Substitutions in a minibinder against a peptidase S24/S26 domain

A tryptophan on a beta strand was the landmark of this site on the peptidase S24/S26A/S26B/S26C domain-containing protein from Pseudomonadota. Around it lay phenylalanines and aliphatic side chains, bordered by loops carrying charged residues.

Target sequence: MLNDAALVLPELGSAQAGFPSPAADLQEKAIDLGQVLVTHPQATFLIRARGHSMIDAGIHDNAILVVDRALKPQHMDIVVAVVDGEFTIKHLWKRGGRPKLKAANPTFPDITPKDGQTLEIWGVVTAGINQYRK

Starting minibinder, 63 residues: QPYNNFTLTEEEIEFFVEQGKKLYKKKGSADPLLESIFDHMDLNEEDRERLLKRFRKAGLIKQ

The predicted pose of the binder on its target:
């Protein structure tokens, strides 16, 4: 049986399993994973990344992405957008002109909307989870 | 497990329906969008059915 309390996990030190002091400090280091990952629960959605266009941003194929639809997209945010009817995950480039989408992989081209096209952003990716064990 | 029990809001469904209408007008079919949504999103069966019903109501798919 799963509940929200099952996501509260101890956080160990940055590079080791050390706590600064006795069990009381252990409680201060507890992490509620939902609170860490989800700021706006009513506007947060999980999606799967597909492909390798964002590998240099640390997003691997099949990664679970936390997407916050309450955030206003900003320059270089990782966004989920719909372009020509296709879901895409890219950096939003909002400098010096019309917005465009940039891959975090040099082998993938930028997506620059043509005249008459719109760039429709679904939400801002705030976290990614790469799973290494099936 | 992914963050579960996520349910599409009406606003989110409307966003997808609007994108589907744009795609349908441009390409004559909204199927590629539905395939992309289902490939990227682990929608529960209820949300999947809600989205399909709304696409049908909007004339974007048959049956």
């Amino acid at each position: 049986m799963l509940n929200d309390a099952a996501l509260v996990l101890p956080e160990l030190g940055s590079a080791q399993a050390g706590f600064p002091s006795p069990a009381a400090d252990l409680q201060e280091k507890a992490i509620d994973l939902g609170q860490v990952l989800v700021t706006h629960p009513q506007a947060t959605f999980l999606i799967r990344a597909r492909g390798h266009s964002m590998i240099d941003a640390g997003i691997h194929d099949n990664a679970i992405l936390v997407v916050d639809r309450a955030l206003k997209p900003q320059h270089m945010d990782i966004v989920v957008a719909v372009v020509d009817g296709e879901f895409t995950i890219k950096h939003l480039w909002k400098r010096g002109g019309r917005p465009k989408l940039k891959a975090a992989n040099p082998t993938f081209p930028d997506i620059t909307p043509k005249d008459g096209q719109t760039l429709e952003i679904w939400g801002v990716v705030t976290a990614g989870i790469n799973q290494y064990r099936k | 497990q992914p963050y579960n029990n996520f349910t599409l809001t009406e606003e989110e469904i409307e966003f997808f329906v609007e994108q589907g209408k744009k795609l349908y007008k441009k390409k004559g079919s909204a199927d590629p969008l539905l395939e992309s949504i289902f490939d990227h999103m682990d929608l529960n069966e209820e949300d999947r059915e809600r989205l399909l019903k709304r696409f049908r109501k909007a004339g974007l798919i048959k049956q």

All structures and outcomes here came from computational predictions of the interface, and none was measured. In the starting model, the binder's first helix laid Phe15 and Phe16 against that tryptophan, Trp122, while its second helix and the following loop reached target Phe87, Arg48 and Arg50. At each step, a script made substitutions in the best design so far.

The first step combined His40Asn with Leu43Ile and scored below the starting design. Binder His40, in the second helix, had rested against target Arg50 and Phe87 and shared a backbone hydrogen bond with Arg48, whereas binder Leu43 had no lasting contact. The variant could not be placed reliably, and neither substitution could be blamed alone.

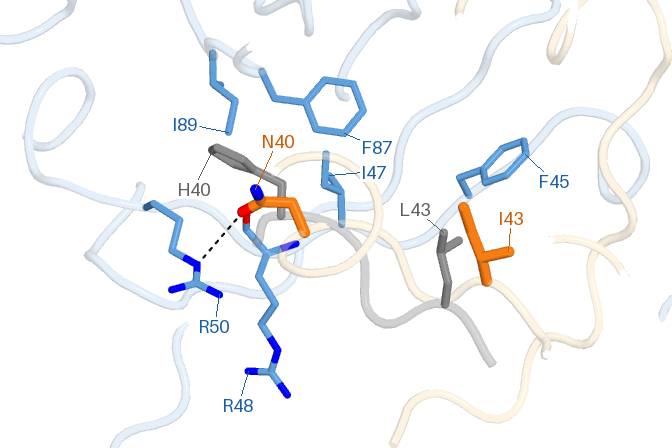
His40Asn and Leu43Ile near target Arg48, Arg50 and Phe87, with old side chains gray, new ones orange and target residues blue. The close-ups each come from a single predicted structure, whose polar contacts are dashed; the text goes by what most predictions agree on, which may be fewer bonds.

Lys26His, in the first helix, scored about level with the start. The lysine had formed a salt bridge with target Asp84, which a mostly neutral histidine would be less able to do. The variant's position was uncertain, leaving the tie unexplained, and the lysine stayed.

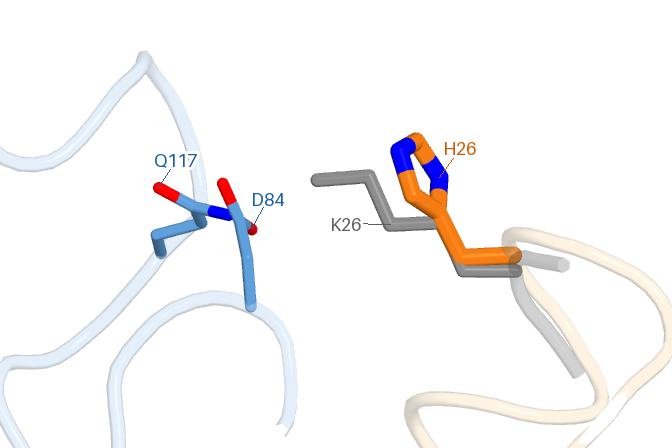
Lys26His beside target Asp84 and Gln117.

Together, Phe15Ile and Asp42Glu scored below the start. The binder's Phe15 ring had covered target Val82, Glu120 and Trp122, and its Asp42 had paired with target Arg48. No dependable pose emerged, so the cost could have come from losing the ring, lengthening the acid, or both.

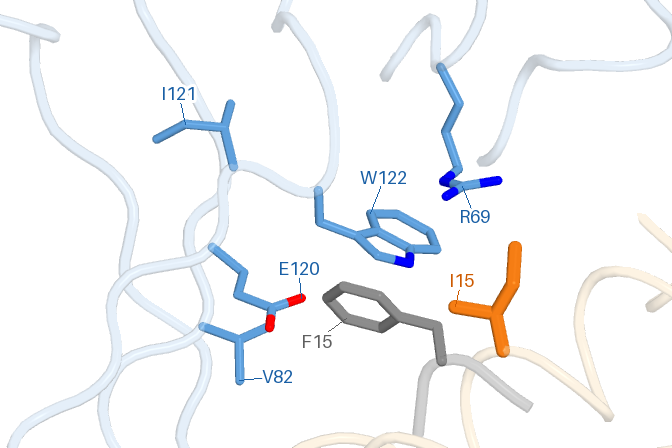
Phe15Ile with target Val82, Glu120 and Trp122.

Asp42Ile scored above the start and became the best design so far. In the loop after the second helix, it exchanged the salt bridge to target Arg48 for packing and a backbone-to-backbone hydrogen bond with target Leu46. Binder Leu8 also reached target Trp122. In this pose, lying against the strand was apparently worth more than the charge pair.

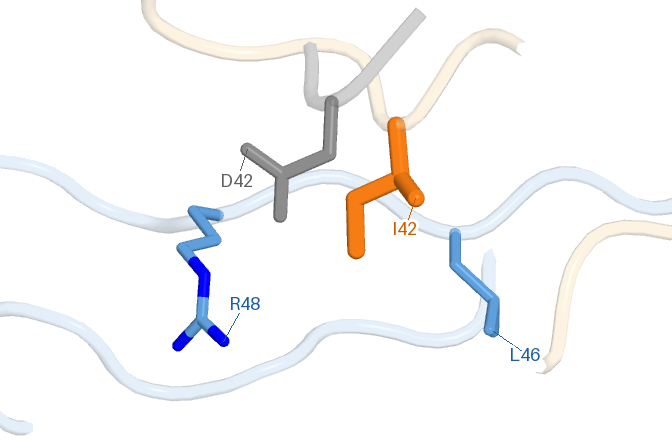
Asp42Ile next to target Leu46 and Arg48.

With Phe16Tyr, the design scored far below the Ile42 version. Binder Phe16 had sat against target Phe87 and Trp122, and the tyrosine variant found no reliable placement. A hydroxyl is costly to bury without a hydrogen-bond partner, which may be why it fared badly among these rings.

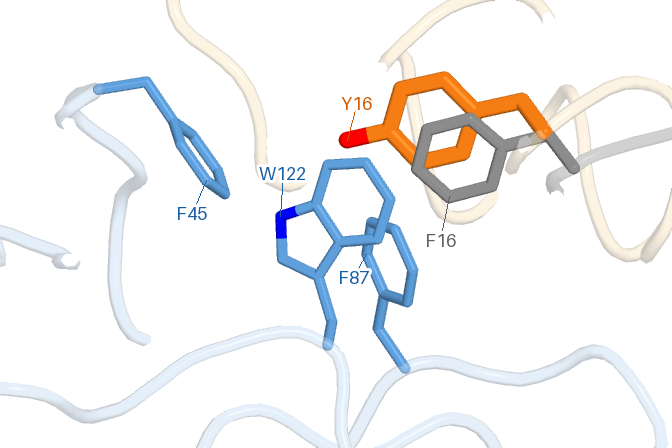
Phe16Tyr among target Phe45, Phe87 and Trp122.

The pair Glu12Lys and Phe15Leu also scored far below the best design so far. Binder Glu12, in the first helix, had touched target Phe45 and Trp122 and formed a salt bridge with Arg69. Lysine would bring like charges together, and leucine would offer target Trp122 less flat surface than phenylalanine. Either could have contributed, but the pose was too uncertain to tell.

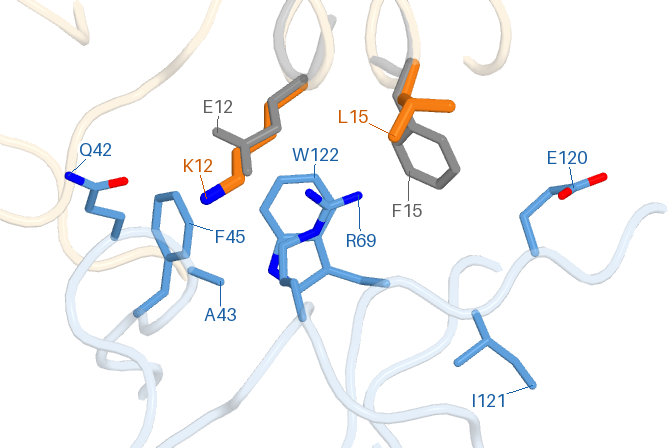
Glu12Lys and Phe15Leu, laid onto the earlier design's pose, with target Phe45, Arg69 and Trp122.

Thr7Phe scored much the same as the Ile42 design and was not kept. In the binder's opening loop, threonine had only grazed target Met1, and phenylalanine merely brushed Met1 and Phe45. The larger side chain seemed to find little to bury itself against.

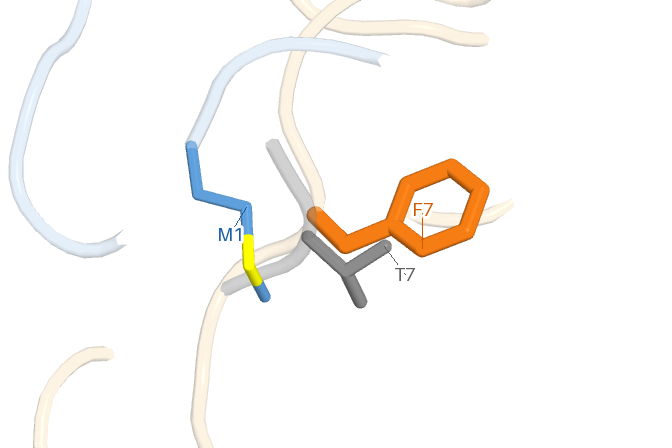
Thr7Phe near target Met1.

Glu12Asn scored far above the best design so far and was carried forward with Ile42. The salt bridge to target Arg69 became a hydrogen bond, and the asparagine left target Phe45 and Trp122 to touch Ala43 and bond to the backbone of Thr44. The binder shifted, bringing its Thr9 and Glu11 onto target Gln42. Meanwhile, its Leu8 left target Phe45 and Trp122, and its Phe15 left target Val82. A short amide that both donates and accepts hydrogen bonds probably suited this stretch of backbone better than a longer acid.

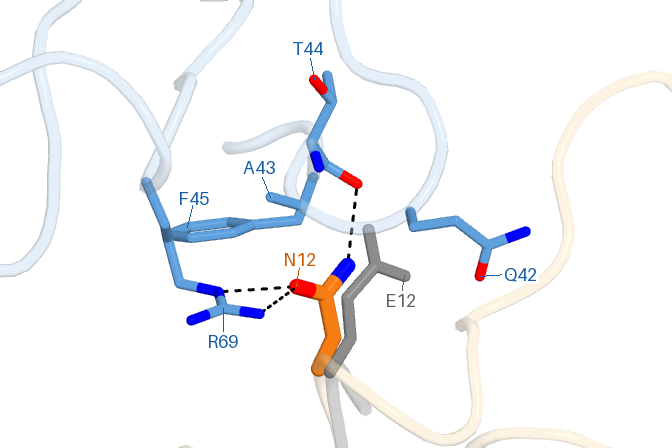
Glu12Asn with target Ala43, Thr44 and Arg69, the old binder laid onto the new pose.

Ser36Asn, in the second helix, scored on a par with the new best. Serine had bonded to the backbone of target Gly85 and Phe87, while asparagine kept the Phe87 bond and leaned on Glu86. Gains at binder Phe6 may have offset losses at binder Leu23 and Ile37. Serine was retained.

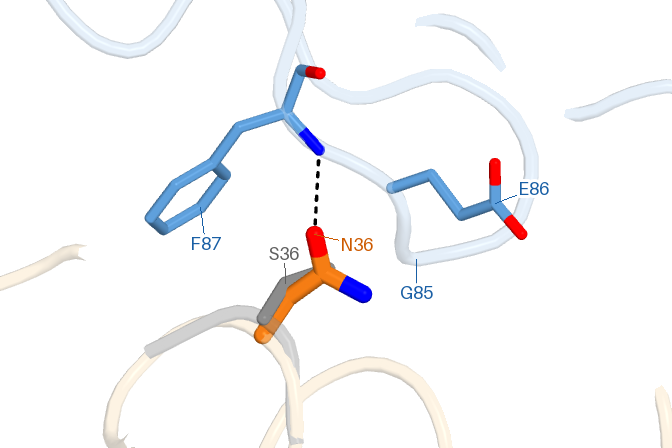
Ser36Asn alongside target Gly85, Glu86 and Phe87.

Phe6Val scored neither clearly above nor below the best design so far and was set aside. The ring, in the opening loop, had lain against target Phe45 and Leu46, but valine scarcely reached Leu46. That packing seemed to contribute little in this pose.

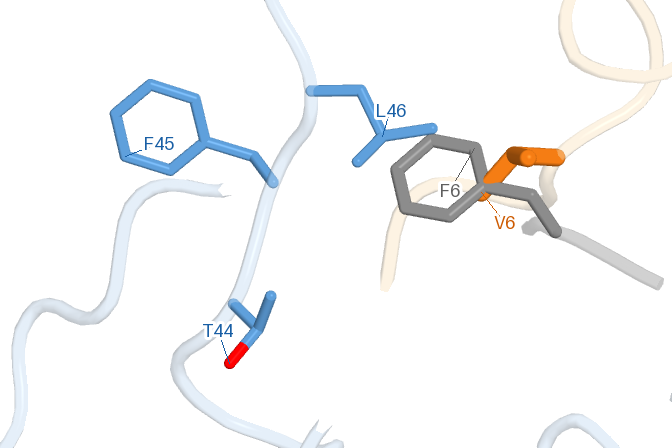
Phe6Val with target Thr44, Phe45 and Leu46.

Asn4Ser likewise scored about even and was not adopted. Neither residue at this loop position held a steady contact with the target, consistent with a neutral exchange, although binder Ser36 lost its packing against target Phe87.

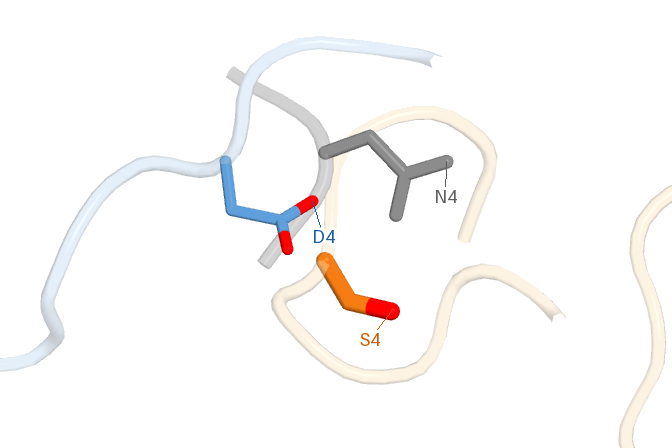
Asn4Ser near target Asp4.

When Lys27Arg accompanied Ser36Asn, the result scored below the best design so far. Binder Lys27, in the first helix, had formed a salt bridge with target Asp84, but arginine found no stable partner. Binder Asn36 made the same contacts as when tried alone. Since that substitution had been neutral, the loss pointed to Lys27Arg, by itself or in combination, and suggested that positive charge was not enough there.

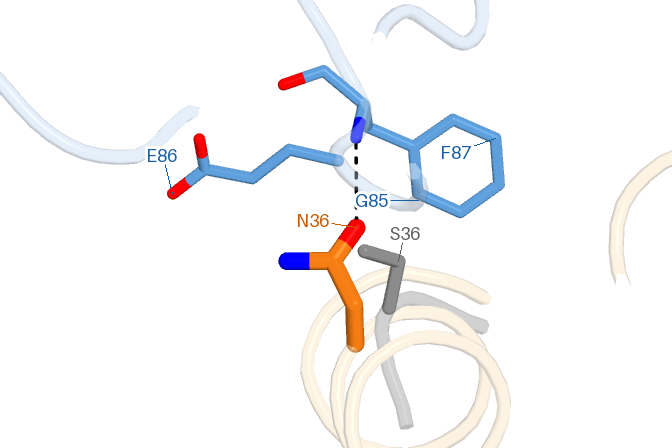
Ser36Asn beside target Gly85, Glu86 and Phe87.

His40Gln with Ile42Asp scored above the best design so far, and both were carried forward with Asn12. Glutamine preserved histidine's contacts, added packing against target Ile47 and made a further hydrogen bond to the backbone of Arg48. The restored binder Asp42 regained its salt bridge to target Arg48 but released Leu46, which binder Asn4 now engaged. The flexible amide plausibly fitted the strand better than a ring, though the step did not separate the two substitutions.

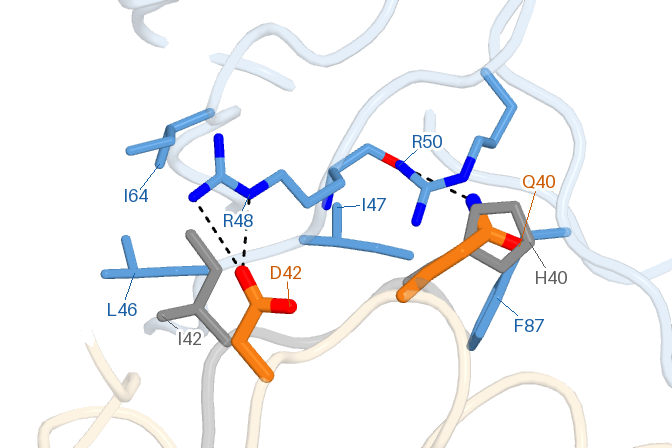
His40Gln and Ile42Asp with target Leu46, Ile47, Arg48, Arg50 and Phe87.

Asn12Thr scored far below this Gln40 design. Threonine rested on target Phe45 but made neither of asparagine's hydrogen bonds, to the Thr44 backbone or to Arg69, and binder Asn4 came away from target Leu46. The shorter, branched side chain presumably could not span the amide's partners.

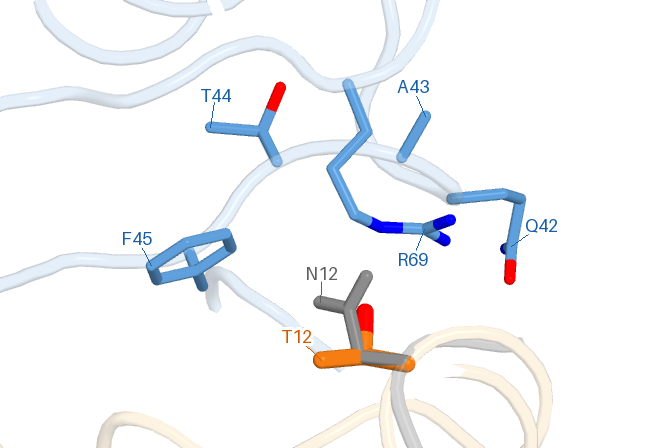
Asn12Thr near target Thr44, Phe45 and Arg69.

After Thr7Pro, the binder scored far below the best design so far. Proline still touched target Phe45, but threonine's hydrogen bond to the backbone of target Leu46 was gone. The pose shifted, and binder Thr9 and Glu11 left target Gln42. Proline has no hydrogen-bond donor and restricts the backbone, either of which could have unsettled the loop.

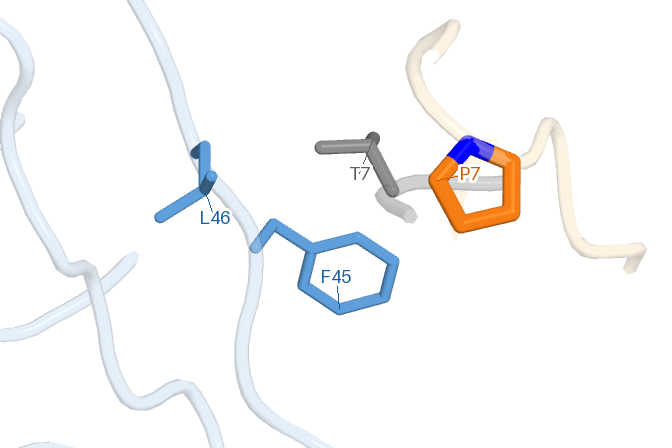
Thr7Pro beside target Phe45 and Leu46.

Pro32Thr and Asp39Tyr, both in the second helix, scored far below the best design so far. Position 32 only skimmed target Gly85 before and after, while tyrosine kept the backbone hydrogen bond with target Arg50 and added packing. These local contacts did not explain the drop. Farther off, binder Asn4 lost target Leu46 and binder Phe6 lost target Val38.

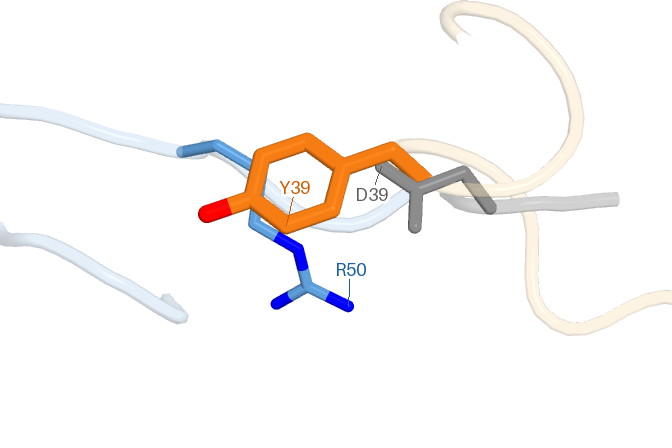
Asp39Tyr next to target Arg50.

A variant carrying Asn12Trp and Lys27His scored far below the best design so far as well. In a shifted pose, tryptophan traded asparagine's hydrogen bonds for packing against target Ile47, Val80, Phe87 and Trp122. Histidine lost lysine's salt bridge to target Asp84 and its bond to the Gly116 backbone. The added hydrophobic contact apparently could not make up for these changes, though each substitution's share was unknown.

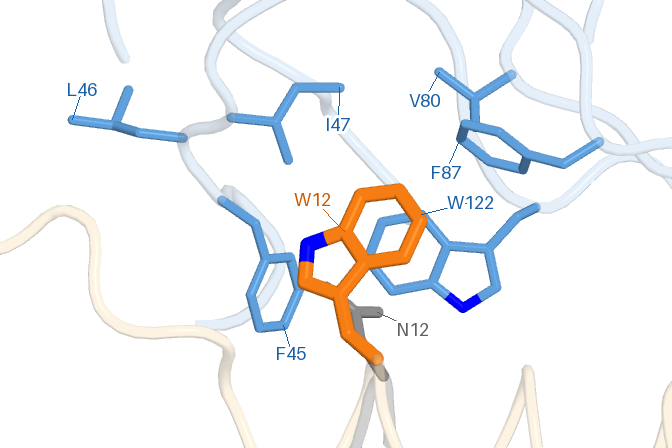
Asn12Trp with target Ile47, Val80, Phe87 and Trp122, the old binder laid onto the new pose.

Thr9Gly scored roughly level with the best design so far and was not kept. Glycine gave up the loop threonine's packing and hydrogen bond with target Gln42. Those contacts seemed dispensable, or were balanced by new packing between binder Asp42 and target Arg48.

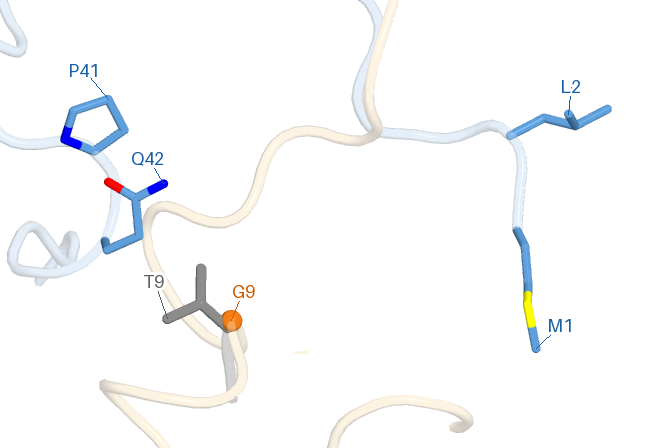
Thr9Gly near target Pro41 and Gln42.

The best design overall came from the His40Gln and Ile42Asp step. It scored far above the start and had a confidently predicted interface. Because position 42 had returned to aspartate, it differed from the start only by Glu12Asn and His40Gln.

Final sequence: QPYNNFTLTEENIEFFVEQGKKLYKKKGSADPLLESIFDQMDLNEEDRERLLKRFRKAGLIKQ

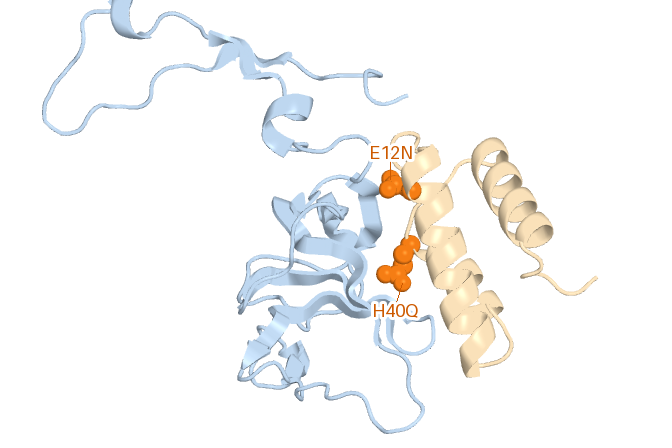
The final complex, with the target pale blue, the binder pale orange and the Glu12Asn and His40Gln side chains as orange spheres.

Overall, the predictions favored a nonpolar center edged by hydrogen bonds to the target's backbone. In the center, binder Phe15 and Phe16 covered target Trp122, and binder Met41 lay against target Phe45, Ile47 and Phe87. Phenylalanine was strongly preferred to tyrosine at 16, while the case for a ring at 15 rested on paired substitutions and Met41 was never varied. The clearest preference was for asparagine at 12, linking the target's Thr44 backbone and Arg69. Also favored were threonine over proline at 7, lysine at 27 facing target Asp84, and glutamine at 40 together with aspartate at 42, although isoleucine at 42 had done better alongside His40.

Binder positions 4, 6, 9 and 36 each tolerated the replacement tried. The predictions argued against a hydroxyl on the ring at 16, proline at 7, and giving up the hydrogen bonds at 12 for packing alone.